User: The target is a WYL domain-containing protein from Acinetobacter, possibly just one domain of it: MNLRIGLVRKKKEIVLSVQHQAAEHFEQRQLFSEQKIMKKNDDGSLIISSRIAHQDQIKSLIRFWIPHVKVISPIELQQSVESDLKSYLEI

The starting binder is a nanobody, numbered sequentially along its chain: EVQLVESGGGLVQPGGSLRLSCAASGRTDSDYVDGWFRQAPGQEREFVALIFDDWDNTDYSDSAKGRFTISRDNAKNTVYLQMNSLKPEDTGVYFCAAFHTGYSFRKYWGQGTQVTVSS

Here is the predicted structure of the unmutated complex.
Amino acid sequence: MNLRIGLVRKKKEIVLSVQHQAAEHFEQRQLFSEQKIMKKNDDGSLIISSRIAHQDQIKSLIRFWIPHVKVISPIELQQSVESDLKSYLEI
Amino acid sequence: EVQLVESGGGLVQPGGSLRLSCAASGRTDSDYVDGWFRQAPGQEREFVALIFDDWDNTDYSDSAKGRFTISRDNAKNTVYLQMNSLKPEDTGVYFCAAFHTGYSFRKYWGQGTQVTVSS
Repeated sequence: MNLRIGLVRKKKEIVLSVQHQAAEHFEQRQLFSEQKIMKKNDDGSLIISSRIAHQDQIKSLIRFWIPHVKVISPIELQQSVESDLKSYLEI
Repeated sequence: EVQLVESGGGLVQPGGSLRLSCAASGRTDSDYVDGWFRQAPGQEREFVALIFDDWDNTDYSDSAKGRFTISRDNAKNTVYLQMNSLKPEDTGVYFCAAFHTGYSFRKYWGQGTQVTVSS
């Protein structure tokens, strides 16, 4: 809901790599907000985009699909996920 | 092993144009997403453009839309970034990137090419 002139929480685009083990789930339904399939690789893996306003929700969904979903863009989102995994493994 | 080498950076005046090139070698298949990222001093590396297949399936950052065009020449294994209407805010090191997305996810980066937009 836009309440003030010029102040809107913009949706941000993310680009994800989906390995073949998870790909059919993404083809069967929209799992990420405003999900679009950008490319289907020969091995059945996908490249998808999503637009979201709430980073906490996207990170939770990415964690659910580990290790089959990774972030191409933005880089800091993938780095954040990797940092959490390193902390979990104590490395 | 995939190697990426950027070229075409330089000093240009505001409103000028540059074309960056990224020569790739060592690719074993076609399951790559190619792109350009940039980094200004003291800033994180930020997305500029991605190309998912030849010409028709691309994605741009808001700052690049309408001014920059990413393209790919598969015969030369080269990805280009045509940059028009350059602004001082475009100054930074531009990195070519390749993301292998098939069997395993891997990221490859070039060494970067400096773009400076200044009068």

Where does it sit?

Advisor: It covers target strands bearing Val15, Met38, Ile47 and Ile72, reaching the loop at Asp43 and the helical residues Ile75 and Glu82. Every structure and outcome here is predicted, and none is measured.

User: The first round changes the binder with p.Asp31Val + p.Phe105Gln. What happens?

Advisor: Computed binding goes down sharply. Asp31 in CDR1 originally touches target Asn41, and Phe105 in CDR3 rests on target Ser17, Lys70 and Ile72. The variant has no reliable pose, perhaps because polar glutamine replaces a broad hydrophobic ring.

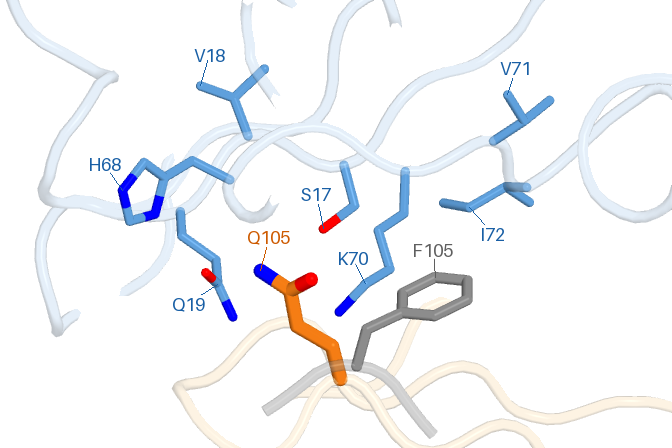
Overlay of p.Phe105Gln near target Ser17, Lys70 and Ile72, with the old side chain gray, the new one orange and target residues blue. Only one of the repeated predictions is pictured each time, with dashes for its possible hydrogen bonds; some don't hold up in repeat predictions, and the text doesn't count them.

User: What about p.Ser30Leu + p.Phe105Trp?

Advisor: This is far inferior by the score, and its placement is uncertain. Ser30 bonds to target Lys39 through its backbone, which leucine could also do. Tryptophan may fit position 105 poorly, though neither mutation is isolated.

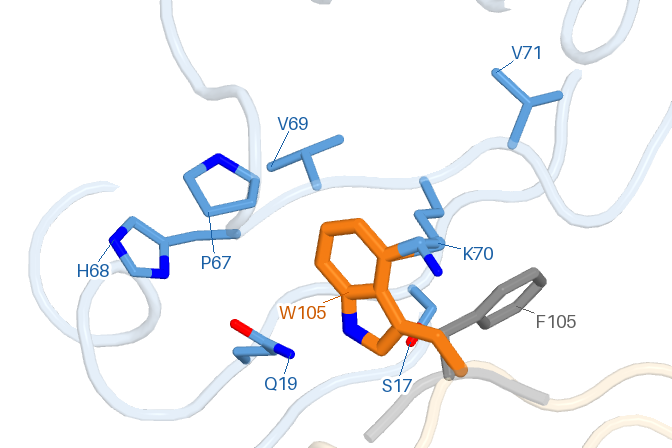
The p.Phe105Trp mutation near target Ser17, Gln19 and Lys70.

User: And p.Val33Ser + p.Phe99Ile?

Advisor: The pair comes out far behind in the prediction, without a dependable pose. Val33 in CDR1 lies against target Ile47 and Ile72, and Phe99 in CDR3 also meets Ile72. Small, polar serine probably covers that greasy patch badly.

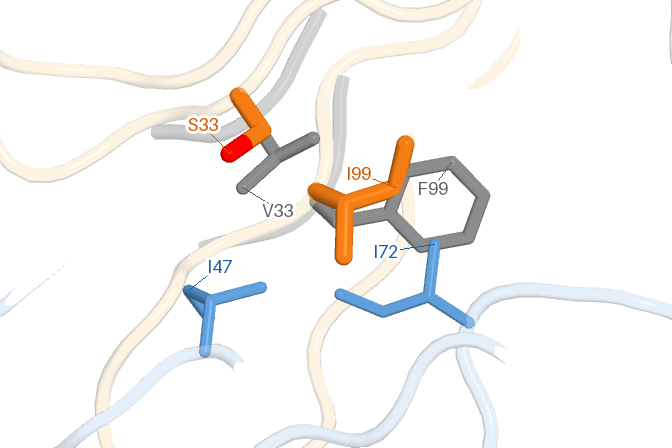
Overlay of p.Val33Ser + p.Phe99Ile at target Ile47 and Ile72.

User: How does p.Thr101Val + p.Phe105Leu fare?

Advisor: It is computed to be strongly unfavorable, and no clear pose emerges. Thr101 in CDR3 touches target Ser17 and Ile47 and hydrogen-bonds to Asn41. Valine keeps its shape but lacks the hydroxyl, while leucine offers less surface than Phe105.

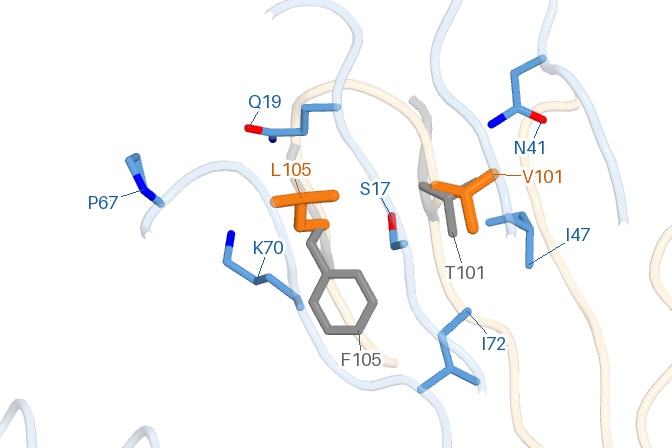
Overlay of p.Thr101Val + p.Phe105Leu near target Asn41, Ile47 and Ile72.

User: Next is p.Leu50Ser + p.Thr101Val.

Advisor: Computed binding drops a long way, leaving the pose unresolved. Leu50 in CDR2 covers target Val15 and Ile72, so this pair plausibly sacrifices both hydrophobic packing and the threonine's hydrogen bond.

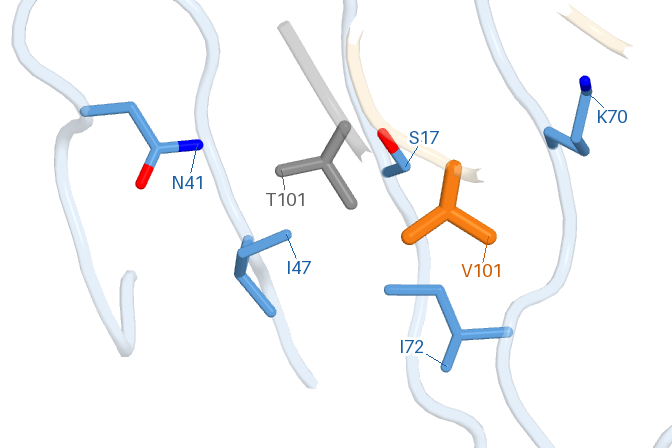
The p.Thr101Val mutation near target Ser17, Asn41 and Ile47.

User: What does p.Tyr32Leu + p.Phe99Tyr do?

Advisor: By the score it is much inferior, with no trustworthy placement. Tyr32 in CDR1 bonds to target Lys39 through its backbone, and Tyr99 would add a hydroxyl near target Ile72. These contacts do not clearly explain the loss.

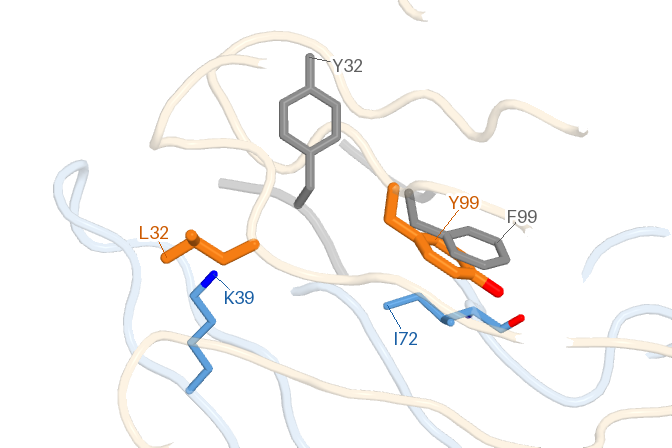
Overlay of p.Tyr32Leu + p.Phe99Tyr near target Lys39 and Ile72.

User: And p.Gly102Ser + p.Lys107Arg, both in CDR3?

Advisor: This comes out ahead in the prediction and becomes the best design so far. Gly102 only grazes the target, whereas serine settles against its Asn41. Arg107 keeps the salt bridge to target Glu82 and adds packing on Ile75. Binder Tyr103 gains packing on target Asp43, and Asp31 is no longer close to the like charges of target Asp42 and Asp43, though Tyr32 loses its backbone bond. Either mutation could drive the gain.

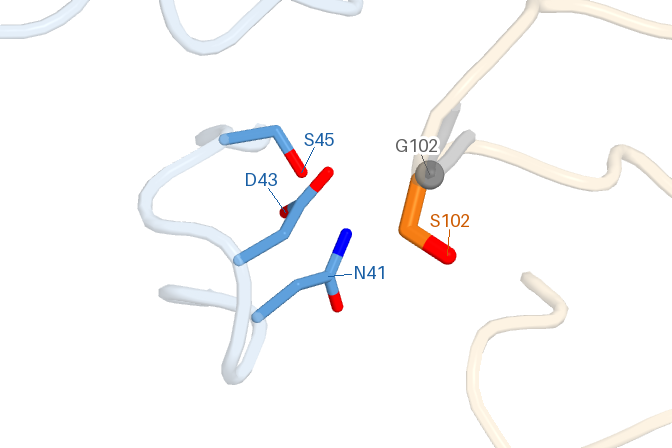
The p.Gly102Ser mutation beside target Asn41, Asp43 and Ser45.

User: Building on that, what about p.Tyr103Asn + p.Phe105Glu?

Advisor: Computed binding goes down steeply. Tyr103's hold on target Asp43 and Phe105's packing both disappear, and the nanobody shifts toward target Lys10 and Glu13. A carboxylate seems a poor substitute for a ring lying on Ile72.

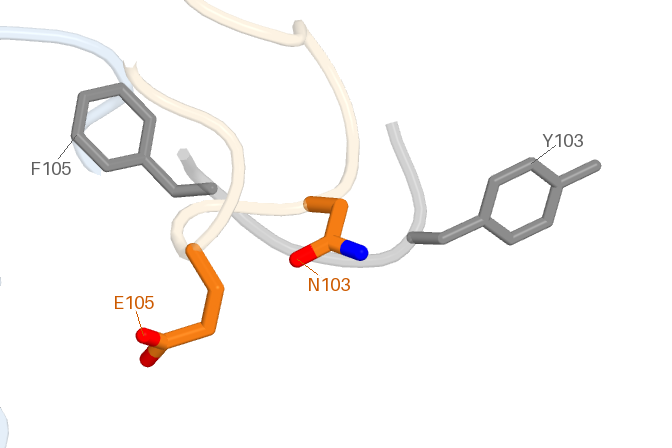
The p.Tyr103Asn + p.Phe105Glu mutations in superimposed binders.

User: How about p.Phe52Tyr + p.Asp59Glu in CDR2?

Advisor: The pair is computed to be very unfavorable. Tyr52 retains phenylalanine's contacts with target Val15, Met38, Ile47 and Lys39, while Glu59 now presses against target Glu13, already a neighbor of like charge. Repulsion or an awkwardly buried hydroxyl could be responsible.

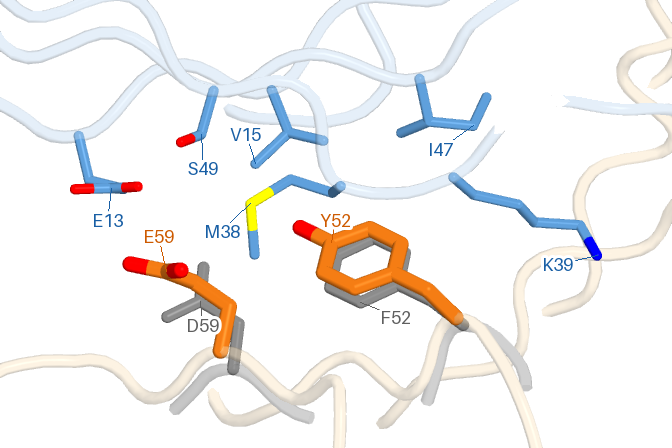
The p.Phe52Tyr + p.Asp59Glu mutations near target Glu13, Val15, Met38 and Ile47.

User: What follows from p.Ser102Tyr + p.Phe105Ile?

Advisor: It comes out behind in the prediction. Tyr102 reaches target Asp43 as well as Asn41, and Ile105 keeps Lys70 and Ile72 but loses Ser17. The pose moves and binder Val33 leaves target Ile47, which may outweigh the new contacts.

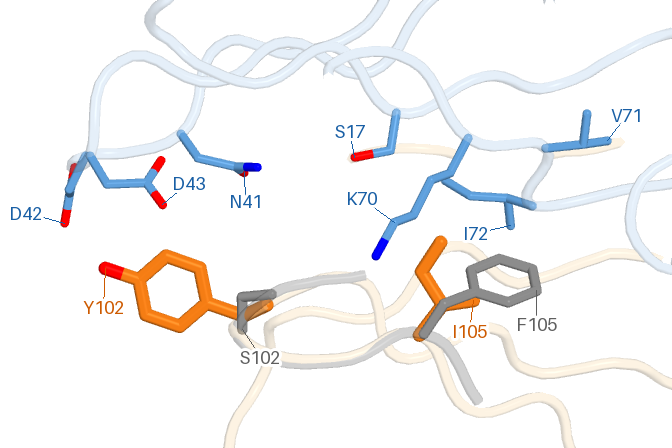
Overlay of p.Ser102Tyr + p.Phe105Ile near target Asn41, Asp43, Lys70 and Ile72.

User: And p.Asp31Asn + p.Phe52Asp?

Advisor: This is far inferior by the score and cannot be placed with confidence. Asparagine is a modest change beside target Asn41. The likelier cause is aspartate, which would put a charge where Phe52 covers target Val15, Met38 and Ile47.

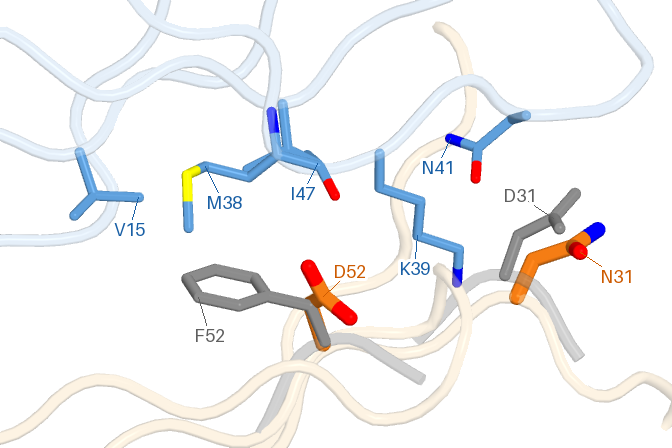
Overlay of p.Asp31Asn + p.Phe52Asp near target Val15, Met38, Asn41 and Ile47.

User: Next comes p.Val33Ser + p.Arg107Lys.

Advisor: Computed binding falls heavily, and the pose is indeterminate. Lysine forms the salt bridge to target Glu82 in the starting design, so suspicion falls more on losing Val33's hydrophobic packing.

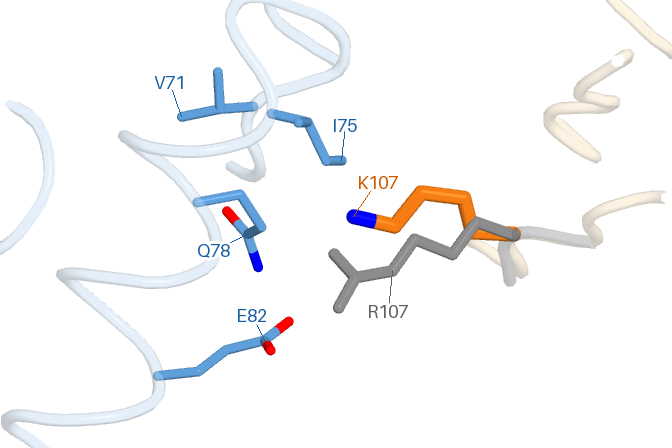
Overlay of p.Arg107Lys near target Ile75, Gln78 and Glu82.

User: What about p.His100Arg + p.Ser104Gly in CDR3?

Advisor: Computed binding goes up, making this the best design so far. Position 100 has no lasting target contact before or after, and 104 still just brushes target Gln19. Elsewhere, binder Asp31 gains a salt bridge to target Lys39, Asp53 packs against that lysine, and Ser102 reaches target Asp43, while Ser30 loses its backbone bond. The benefit looks indirect, perhaps through the loop's shape.

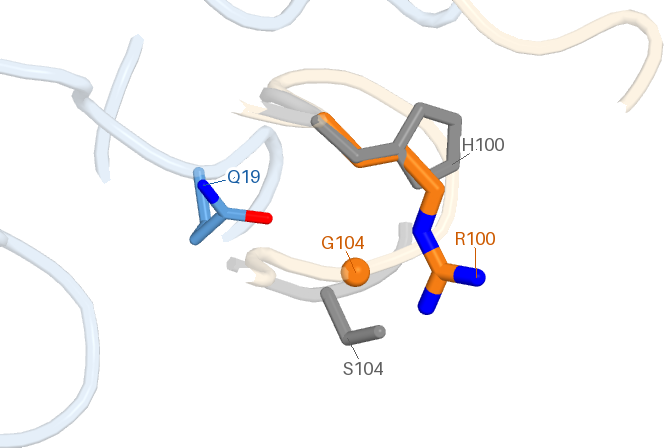
The p.His100Arg + p.Ser104Gly mutations, with target Gln19.

User: From there, what does p.Phe99Asn + p.Tyr103Gly do?

Advisor: The prediction is about level, so the pair is not kept. Asn99 hardly reaches target Ile72, and Gly103 loses the packing on target Asp43 but preserves the backbone bond. Binder Arg107 gains a hydrogen bond to the backbone of Ile72, possibly compensating. Neither ring seems essential here.

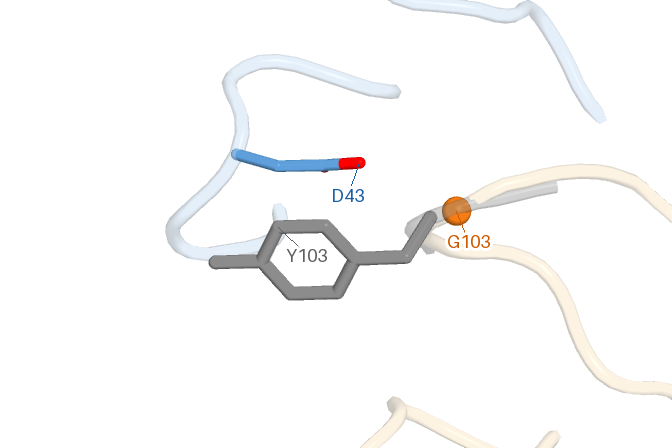
The p.Tyr103Gly mutation beside target Asp43.

User: And p.Val33Ser + p.Gly104Asp?

Advisor: It comes out far behind in the prediction, with no convincing pose. Aspartate might constrain the loop near target Gln19, but every pair containing Ser33 fares this way, which points to valine's packing on target Ile47 and Ile72.

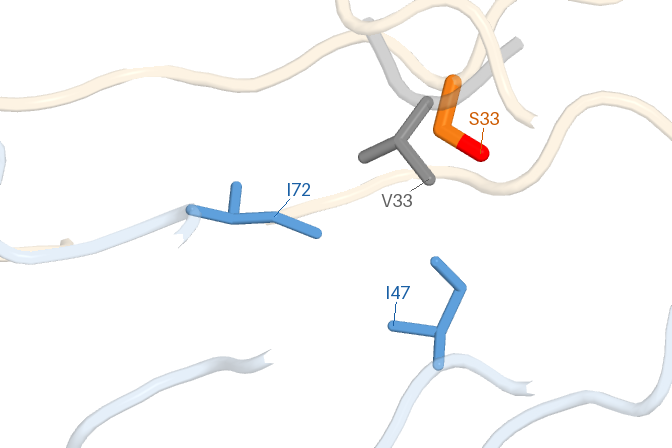
The p.Val33Ser mutation at target Ile47 and Ile72.

User: How does p.Asn57Val + p.Thr101Tyr turn out?

Advisor: It is computed to be highly unfavorable, and its position is unsettled. Valine cannot replace the hydrogen bond from Asn57 in CDR2 to the backbone of target Met38. Tyrosine is probably too long to copy Thr101's bond to target Asn41.

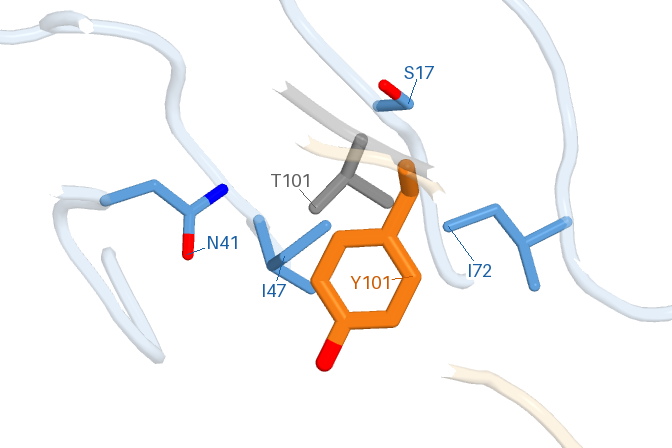
The p.Thr101Tyr mutation near target Ser17, Asn41, Ile47 and Ile72.

User: What about p.Phe99Ile + p.Arg107Lys?

Advisor: The score marks it as much inferior. Ile99 still touches target Ile72. Arg107 currently rests on target Gln78 and pairs with Glu82, but lysine turns toward Ile72 and the backbone of Val71. Losing the salt bridge may contribute.

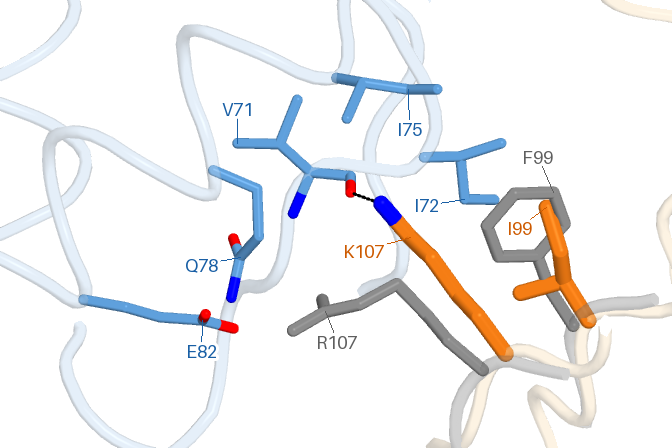
The p.Phe99Ile + p.Arg107Lys mutations near target Val71, Ile72, Gln78 and Glu82.

User: And p.Asp59Glu + p.Arg107Ser?

Advisor: Computed binding goes down. Short, uncharged Ser107 gives up target Gln78 and Glu82, a plausible cost. Glu59 gains packing on target Met38 but stays near the like charge of Glu13, and binder Phe37 leaves target Ser73.

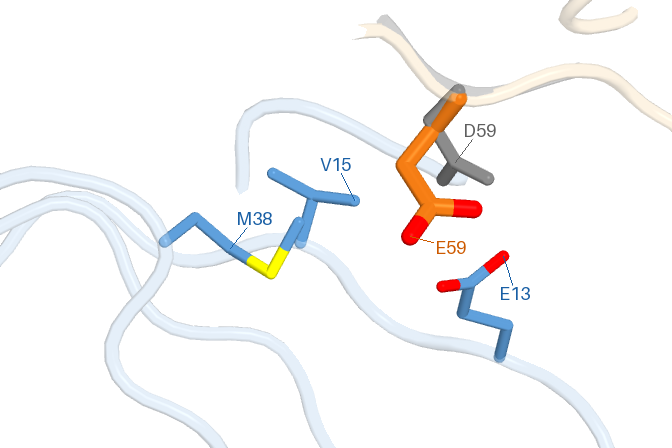
The p.Asp59Glu mutation near target Glu13, Val15 and Met38.

User: What happens with p.Ser30Gly + p.Trp55Asn?

Advisor: Computed binding is essentially unchanged, and the pair is not carried forward. Neither position, in CDR1 and CDR2 respectively, holds the target steadily before or after, though binder Thr101 regains contact with target Ser17.

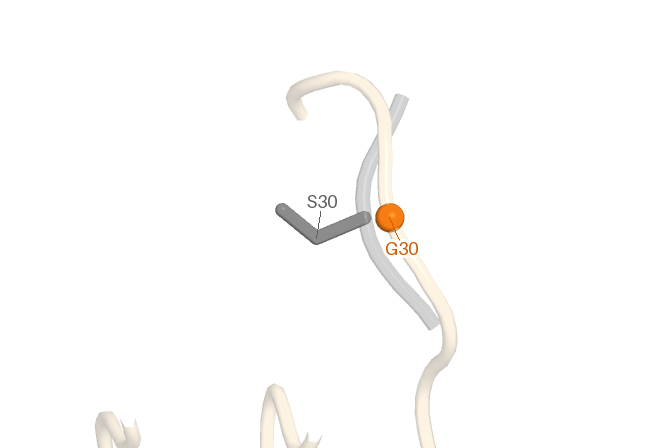
The p.Ser30Gly mutation, with no target residue close enough to draw.

User: Which design is best overall?

Advisor: The one with p.His100Arg + p.Gly102Ser + p.Ser104Gly + p.Lys107Arg, which comes out far ahead of the start in the prediction and has a confidently modelled interface: EVQLVESGGGLVQPGGSLRLSCAASGRTDSDYVDGWFRQAPGQEREFVALIFDDWDNTDYSDSAKGRFTISRDNAKNTVYLQMNSLKPEDTGVYFCAAFRTSYGFRRYWGQGTQVTVSS

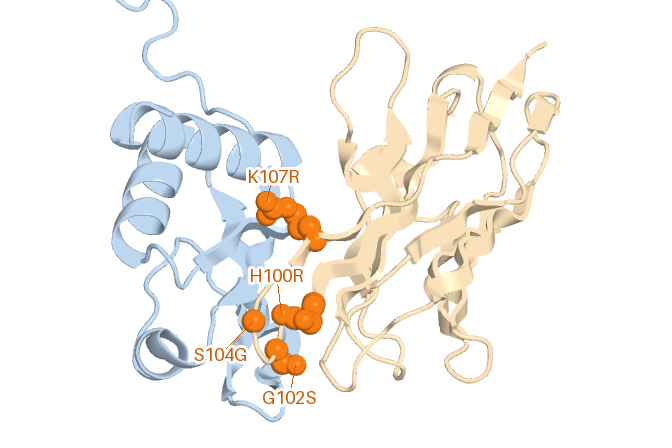
The final complex, with the target pale blue, the binder pale orange and side chains that differ from the start as orange spheres.

User: What does this target want from a binder?

Advisor: The predictions favor hydrophobic cover for target Val15, Met38, Ile47 and Ile72, supplied by binder Val33, Leu50, Phe52 and Phe105. Framework Arg45 and Trp109 also meet target Ile75, though they are never varied.

Around that core, they favor matched polar partners: binder Thr101 with target Asn41, Asn57 with the backbone of Met38, Asp31 with Lys39, and Arg107 with Glu82. The preferred CDR3 also has Arg100 and small residues at 102 and 104. Binder positions 30, 55, 99 and 103 tolerate some substitutions.

They argue against polar or charged groups in the core, replacing Phe105, changing Thr101 to valine or tyrosine, and lengthening binder Asp59 beside target Glu13. Because the mutations all come in pairs, each single-position preference remains an inference.